# Designing an antibody Fv against a DnaJ domain protein

The target was a heat shock DnaJ domain protein from Pseudobacteroides, possibly just one domain of it.

Target sequence: MGNEELNLMLEKLTKLRDQLVKLNEKTGALDRARGMREEILKVGWKGIMEKYHPDVNTQDPAANELFKMYKFVYEDMKKKMMDM

Starting antibody Fv: VH: EVKLHQSGAELVNPGASVKISCKAPGYIQTGYFIEWVKQRPGHGLEWIGEIFLPSRSINYNEKFKDKATFTADTSSNTAYMQLSSLTSDDSAVYYCAKSNSMYWGQGTTVTVSS VL: DIELTQSPSSMYASLGERVTITCKASQDIGFGINWFQQKPGKSPKTLIYHLDELQDGVPSRFSGSGSGQDYSLIISSLEFEDMGIYYCLQNLKPPETFGGGTKLELK

Predicted structure:
Amino acid sequence: MGNEELNLMLEKLTKLRDQLVKLNEKTGALDRARGMREEILKVGWKGIMEKYHPDVNTQDPAANELFKMYKFVYEDMKKKMMDM
Amino acid sequence: EVKLHQSGAELVNPGASVKISCKAPGYIQTGYFIEWVKQRPGHGLEWIGEIFLPSRSINYNEKFKDKATFTADTSSNTAYMQLSSLTSDDSAVYYCAKSNSMYWGQGTTVTVSS
Amino acid sequence: DIELTQSPSSMYASLGERVTITCKASQDIGFGINWFQQKPGKSPKTLIYHLDELQDGVPSRFSGSGSGQDYSLIISSLEFEDMGIYYCLQNLKPPETFGGGTKLELK
Repeated sequence: MGNEELNLMLEKLTKLRDQLVKLNEKTGALDRARGMREEILKVGWKGIMEKYHPDVNTQDPAANELFKMYKFVYEDMKKKMMDM
Repeated sequence: EVKLHQSGAELVNPGASVKISCKAPGYIQTGYFIEWVKQRPGHGLEWIGEIFLPSRSINYNEKFKDKATFTADTSSNTAYMQLSSLTSDDSAVYYCAKSNSMYWGQGTTVTVSS
Repeated sequence: DIELTQSPSSMYASLGERVTITCKASQDIGFGINWFQQKPGKSPKTLIYHLDELQDGVPSRFSGSGSGQDYSLIISSLEFEDMGIYYCLQNLKPPETFGGGTKLELK
């Protein structure tokens, strides 16, 4: 097997791996968004604030990003309700 | 069982102000809403508004925005409601409640004398 | 404001009877309904929250159901300690609003 054939094979395998990683990341994000939507529907935005608001999670460096995700899901839910 | 402790009964003159306290247990470290509710015979129950601790964000019922003022001392887990310019219509039992009315205080009776 | 119409306003029931109290909302309130009990001279005690979740320490004979605008509190088998006034509360949309109450008395 020549160096050119080996390089082409490695390029193909790298591309396939990248596609699989992207698919897995998208699937995980969709599952998280669905779970967040279900939680918001059950406990309401006030329940989300009580649990995840950054002011009650000041020592968790990920708290701001998690709350932003909940807020994004909540705003998307409101937008879709308006389009119905 | 989570219990909220309110300050004691108040007998006050018309035109005065009163400040009611509502203390949550010290072991609660998560964020929560403290809500205030008025109860009178013949008028049912009325939601006055809420305050989110520790940020102190407030949402008043429009009916009470010129009557009630919410404050808080987050270091002691205590919320306060001040009622101003008291009249006989303000005579009632006032409750605080926590976490979307899942837990209630014992009530504070305010009596406005004539 | 979302109005809650509670019925009946009062009722008599026998021990062991199945009791149903209804709460009709002026619009869809989803899961945003609580039920609480108040005995004379006592503070409210929440029985059901988020439509159908049983509060800690509340007997399993209490249940909540409903959807849209029509909601019920059910006591499967009435006990002596269940006397009091029952209220529904909507907490989906501010201002939060209450039903007018149902006084439950033993026959």

The site was largely helical, comprising target residues between L41 and V56 along with M81 and M84. Numbering ran sequentially along each chain, not by an antibody scheme. All structures and binding outcomes here were computed predictions, not assay results.

## Round 1

Heavy-chain G31S + light-chain D52G were made in the starting design, the initial parent sequence, whose contacts were unknown because it could not be placed reliably on the target. For this binder, the pair was predicted to hinder binding. The variant's placement was also uncertain, so contacts offered no explanation.

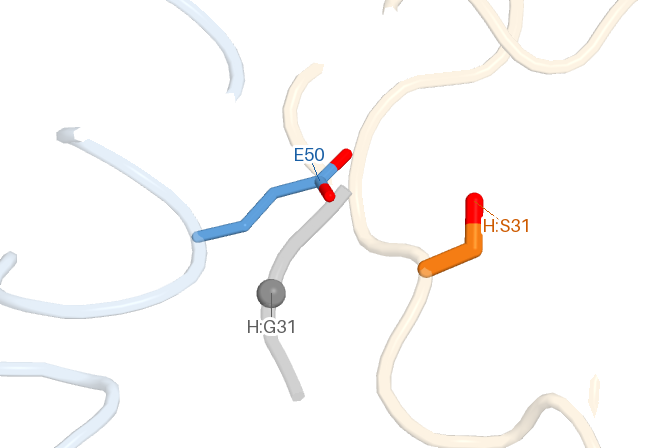
Heavy-chain G31S near target E50, with the old residue gray, the new one orange and the target blue. Only one of the repeated predictions is pictured each time, with dashes for its possible hydrogen bonds; only those that persist from model to model count as bonds in the text.

## Round 2

Heavy-chain S99N + N100E changed two CDR-H3 residues with undetermined contacts. In the model, they likely disfavored complex formation. No dependable pose emerged to show why.

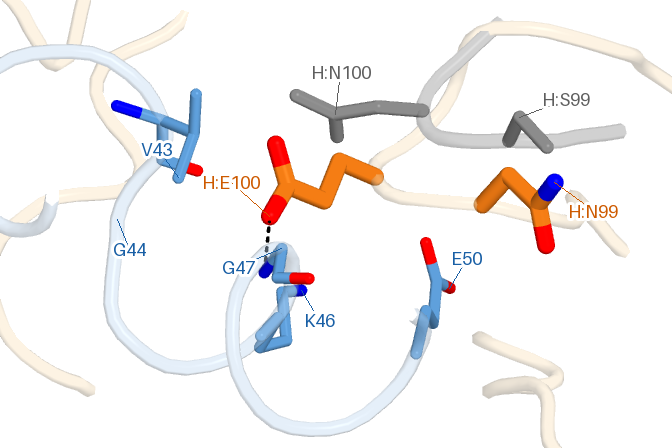
Heavy-chain S99N + N100E with target V43, G44, K46, G47 and E50.

## Round 3

Heavy-chain F33S + light-chain E53I removed an aromatic ring and a negative charge, neither with known partners. Grafting them onto the parent sequence loosened its predicted grip. The geometry stayed unresolved, leaving the cause open.

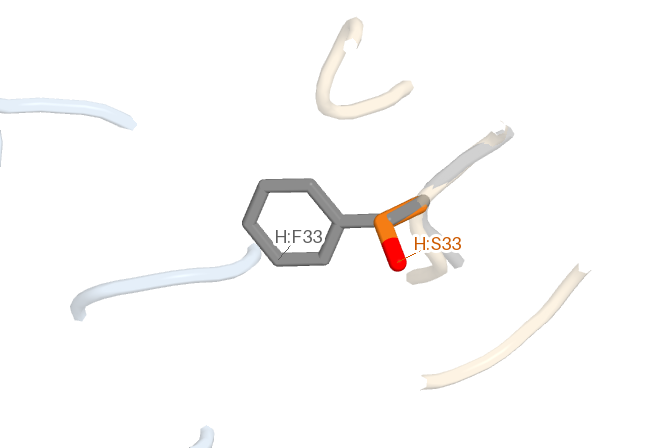
Heavy-chain F33S, with no target residue close enough to draw.

## Round 4

Heavy-chain E50D + L53I altered CDR-H2 conservatively, again without known contacts. Following these mutations, the target was expected to be bound about as well as by the parent sequence, which was retained. Heavy-chain D50 formed a salt bridge with target K46, while I53 found no stable partner. The bridge brought no evident net gain.

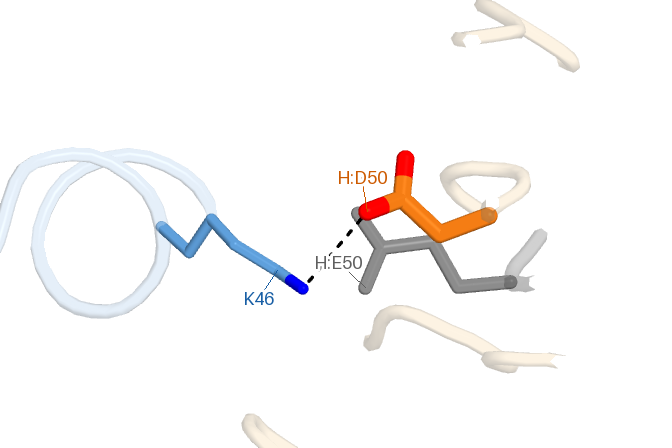
Heavy-chain E50D with target K46.

## Round 5

Heavy-chain P54V + light-chain L92F replaced residues in CDR-H2 and CDR-L3 whose partners were unresolved. In terms of predicted binding, they made the binder superior, and it became the parent sequence.

Heavy-chain V54 rested against target D55, and light-chain F92 against target M81. Aromatic rings pair well with methionine, and replacing proline may have freed the loop to adjust. Either mutation could have supplied the gain.

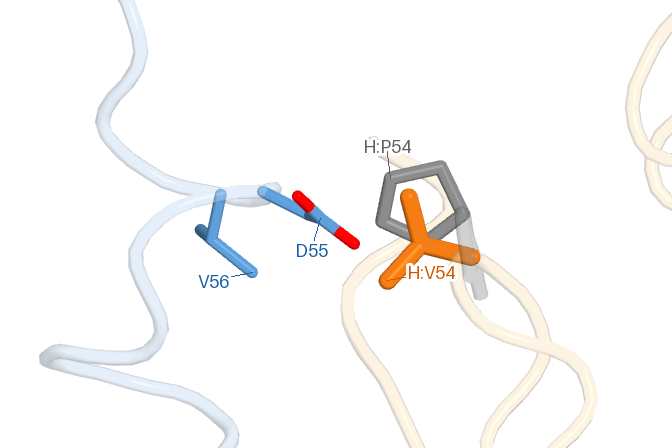
Heavy-chain P54V with target D55 and V56.

## Round 6

Heavy-chain F33I + light-chain F31Y changed two phenylalanines. The first lay against target K46, M49 and E50, with a backbone hydrogen bond to E50; the second lay against target L41 and K42. For this binder, the pair greatly hindered modelled binding. No reliable pose remained. Isoleucine may have lacked the ring's broad surface, although the mutations were not separated.

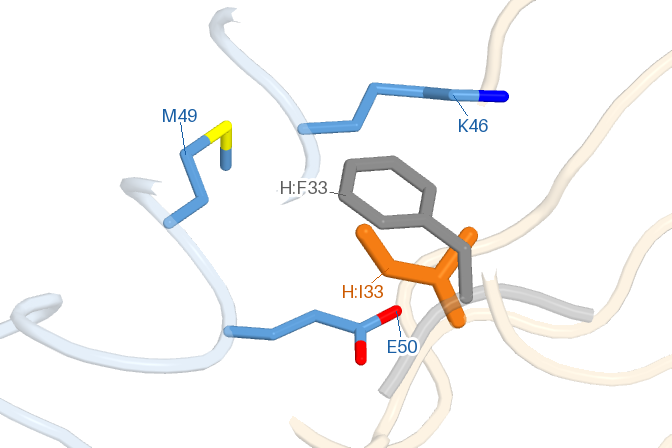
Heavy-chain F33I with target K46, M49 and E50.

## Round 7

Heavy-chain S99V + light-chain D52W replaced a serine hydrogen-bonded to target E50 and an aspartate salt-bridged to target K42. By prediction, they likely disfavored complex formation by a wide margin. New contacts could not be assigned, but valine has no hydroxyl and tryptophan no charge, so both polar interactions were probably lost.

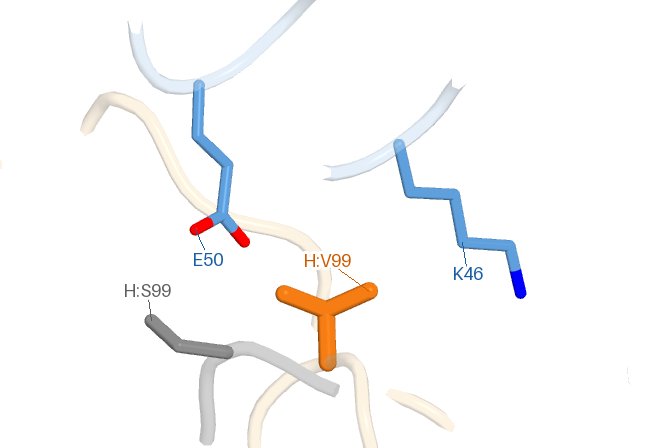
Heavy-chain S99V with target K46 and E50.

## Round 8

Heavy-chain S99T + light-chain F31D altered the hydrogen-bond partner of target E50 and the ring covering target L41 and K42. Introducing them loosened the parent sequence's computed grip. The pose became uncertain. Aspartate may have suited the leucine poorly, or threonine's extra methyl may have crowded the hydrogen bond.

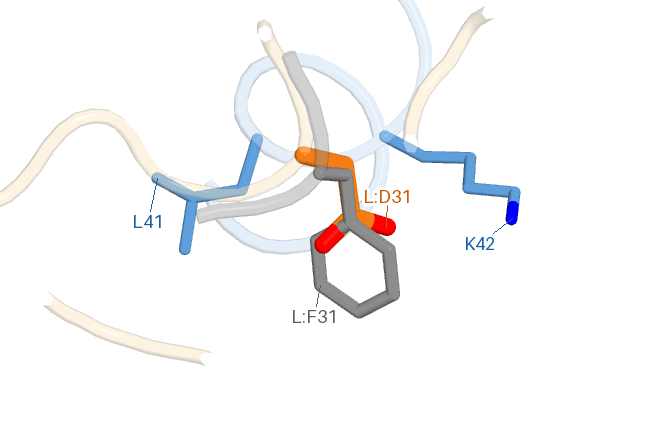
Light-chain F31D with target L41 and K42.

## Round 9

Heavy-chain F33Q + light-chain F31L exchanged the ring on target K46, M49 and E50 and the ring on target L41 and K42. Afterward, the target was expected to be bound far worse than by the parent sequence. The binder could not be positioned confidently, perhaps because at least one patch needed a flat aromatic face.

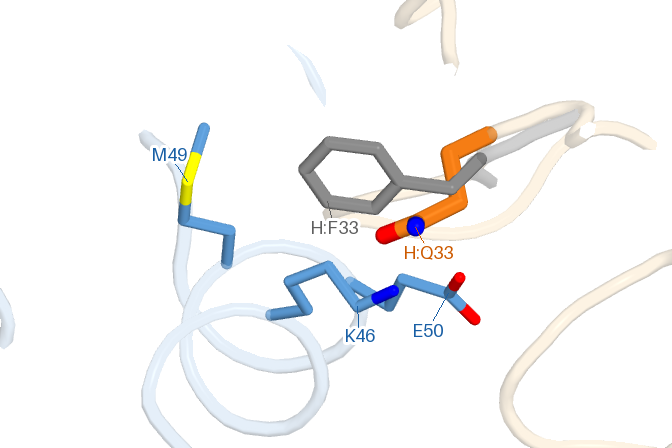
Heavy-chain F33Q with target K46, M49 and E50.

## Round 10

Heavy-chain F33I + light-chain H50F replaced the ring over target K46, M49 and E50, plus a histidine that touched target K42 and V43 and made a backbone hydrogen bond to K42. In modelled binding, the variant was far inferior to the parent sequence. Its contacts were unresolved. A second setback involving F33I cast suspicion on that mutation without clearing H50F.

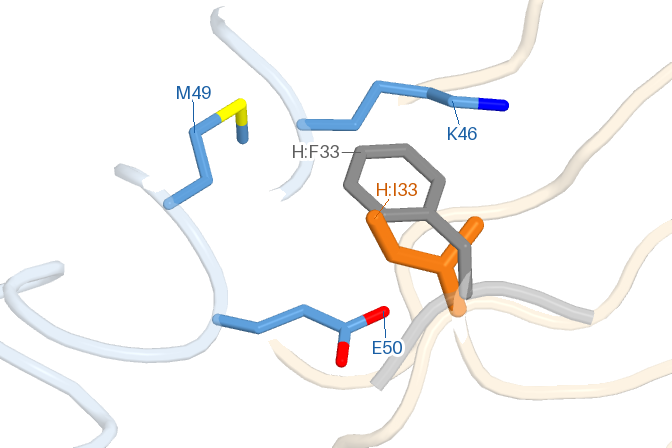
Heavy-chain F33I beside target K46, M49 and E50.

## Round 11

Heavy-chain E35K + V54L changed a glutamate salt-bridged to target K46 and the valine against target D55. For this binder, they were predicted to hinder binding. No trustworthy pose resulted. Repulsion between the new lysine and target K46 was plausible, though the larger leucine may have contributed.

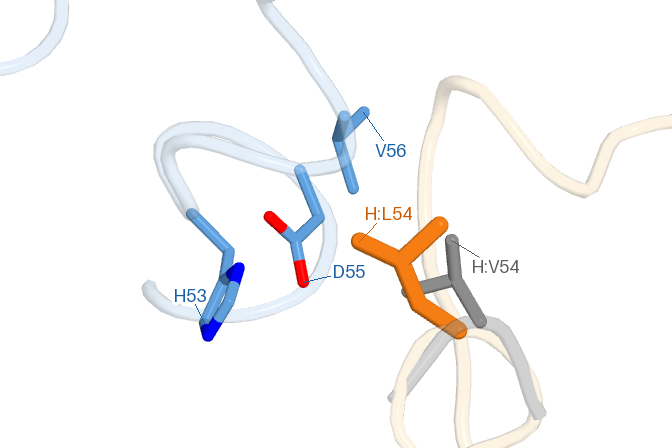
Heavy-chain V54L with target H53, D55 and V56.

## Round 12

Light-chain G30Y + P94D replaced two residues without lasting target contacts. According to the model, they likely favored complex formation, and both entered the parent sequence.

Light-chain Y30 packed against target L41, and D94 formed a salt bridge with target K46, while heavy-chain E35 lost its bridge to that lysine. Added hydrophobic coverage, a better-placed acid, or both could have explained the gain.

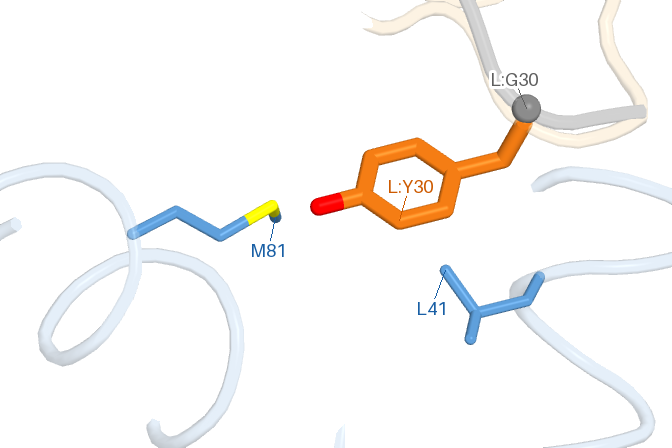
Light-chain G30Y with target L41 and M81.

## Round 13

Heavy-chain Y32M + S55P changed a tyrosine that grazed target E50 and a serine that brushed target H53 and D55. Grafting them onto the parent sequence sharply loosened its predicted grip. The pose was no longer dependable. Such faint contacts explained little, although proline might have distorted CDR-H2, or the tyrosine might have supported CDR-H1.

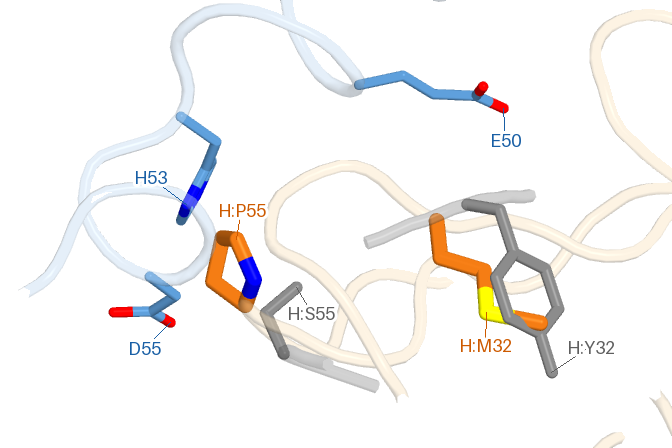
Heavy-chain Y32M + S55P with target E50, H53 and D55.

## Round 14

Heavy-chain E50D + N100Q shortened an acid that packed and formed a salt bridge with target K46, and lengthened an amide that skimmed target V43 and K46. Following these mutations, the target was expected to be bound better than by the parent sequence, and both were carried forward.

Heavy-chain D50 kept the bridge, while Q100 lay along target K46 and hydrogen-bonded to the backbone of target G47. Light-chain E96 lost its bridge to target K46. Glutamine's longer reach was a plausible explanation, but neither mutation was tested alone.

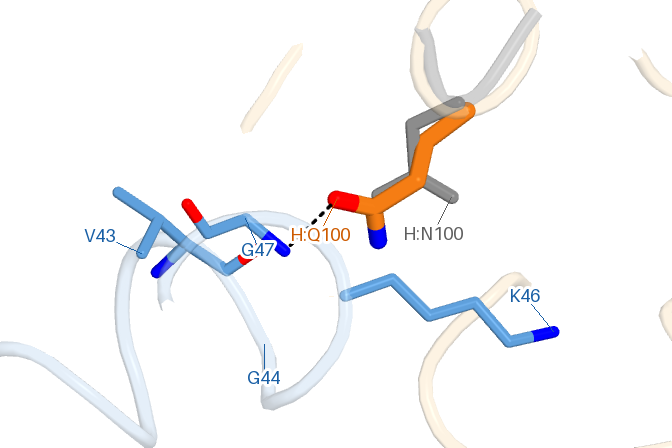
Heavy-chain N100Q with target V43, G44, K46 and G47.

## Round 15

Heavy-chain Y32K + F33L replaced the tyrosine grazing target E50 and the ring spanning target K46, M49 and E50. In terms of computed binding, they made the binder far inferior to the parent sequence.

Both new residues made backbone hydrogen bonds to target E50, and light-chain E96 regained its bridge to target K46. Heavy-chain L33 still touched target K46 and E50 but missed M49. Losing that packing, or the tyrosine's possible loop support, may have outweighed the polar gains.

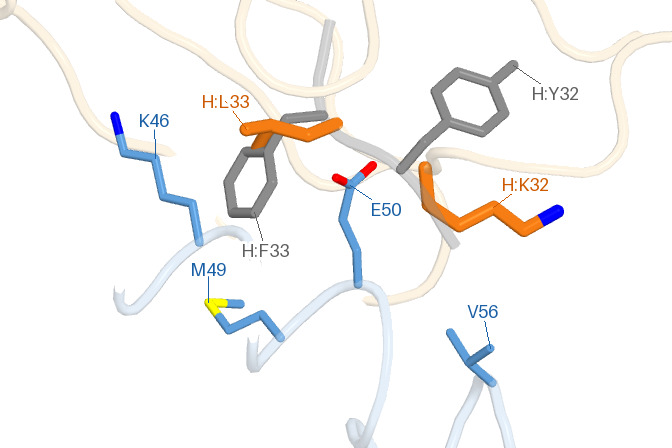
Heavy-chain Y32K + F33L with target K46, M49, E50 and V56.

## Round 16

Heavy-chain Q29F + light-chain F31Y changed a glutamine with no stable target contact and the ring on target L41 and K42. In the prediction, they likely left complex formation about unaffected, and the parent sequence stayed.

Heavy-chain F29 remained unengaged, light-chain Y31 kept both contacts, and heavy-chain Y32 settled against target E50. Tyrosine thus seemed tolerable here, pointing further toward heavy-chain F33I as the problem in round 6.

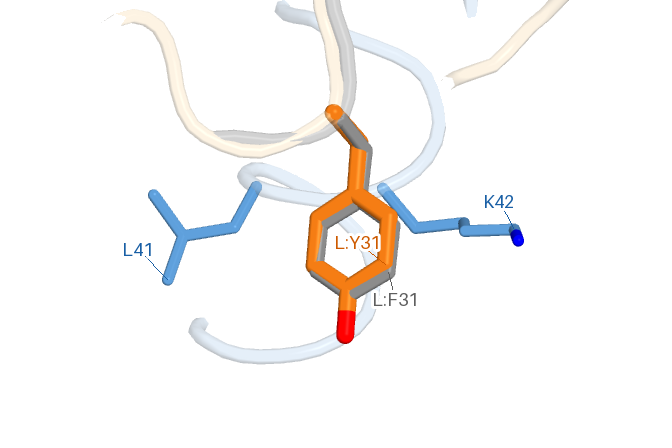
Light-chain F31Y with target L41 and K42.

## Round 17

Heavy-chain G31Q + Y32S replaced two residues in slight contact with target E50, the glycine also brushing target V56. Adding them to the parent sequence loosened its modelled grip.

Heavy-chain Q31 packed against target V56 and S32 still grazed target E50, but heavy-chain S99 lost its hydrogen bond to that glutamate. Changing CDR-H1 may have disturbed the neighboring CDR-H3.

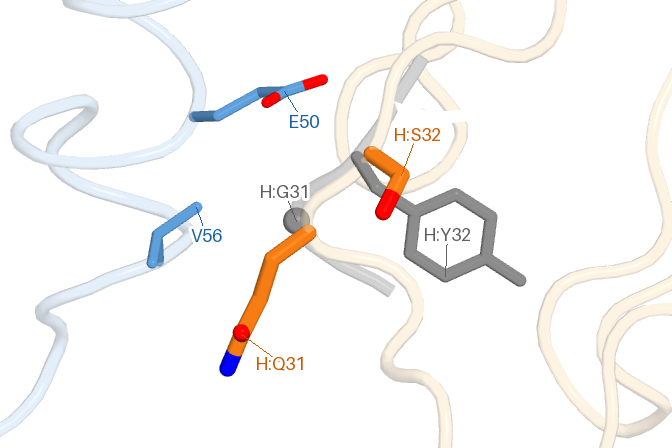
Heavy-chain G31Q + Y32S with target E50 and V56.

## What the target asked of a binder

The best design came from round 14 and carried heavy-chain E50D + P54V + N100Q and light-chain G30Y + L92F + P94D. It was predicted to bind far better than the start, with moderate confidence in its interface.

Final sequence: VH: EVKLHQSGAELVNPGASVKISCKAPGYIQTGYFIEWVKQRPGHGLEWIGDIFLVSRSINYNEKFKDKATFTADTSSNTAYMQLSSLTSDDSAVYYCAKSQSMYWGQGTTVTVSS VL: DIELTQSPSSMYASLGERVTITCKASQDIYFGINWFQQKPGKSPKTLIYHLDELQDGVPSRFSGSGSGQDYSLIISSLEFEDMGIYYCLQNFKDPETFGGGTKLELK

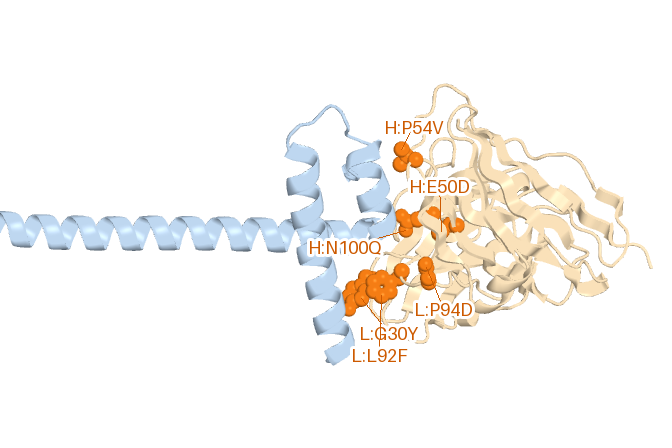
The final complex, with the target pale blue, the binder pale orange and side chains that differ from the start as orange spheres.

The predictions favored acids facing the site's lysines: heavy-chain D50 and light-chain D94 at target K46, and light-chain D52 and E53 at target K42. They also favored rings over the nonpolar surfaces. Heavy-chain F33 and F52 covered target M49, while light-chain Y30, F31 and F92 together covered target L41, K42 and M81, with tyrosine apparently acceptable at light-chain position 31. Light-chain H50 lay against target K42 and V43.

The preferred heavy chain also offered a small hydroxyl at S99 for target E50, a long amide at Q100 for the target G47 backbone, and a compact V54 against target D55.

Because all mutations came in pairs, individual preferences remained inferences. The predictions argued against losing the rings at heavy-chain Y32 and F33 or light-chain F31, replacing heavy-chain S99, putting proline at heavy-chain position 55, removing the acids near target K42, and placing positive charge beside target K46.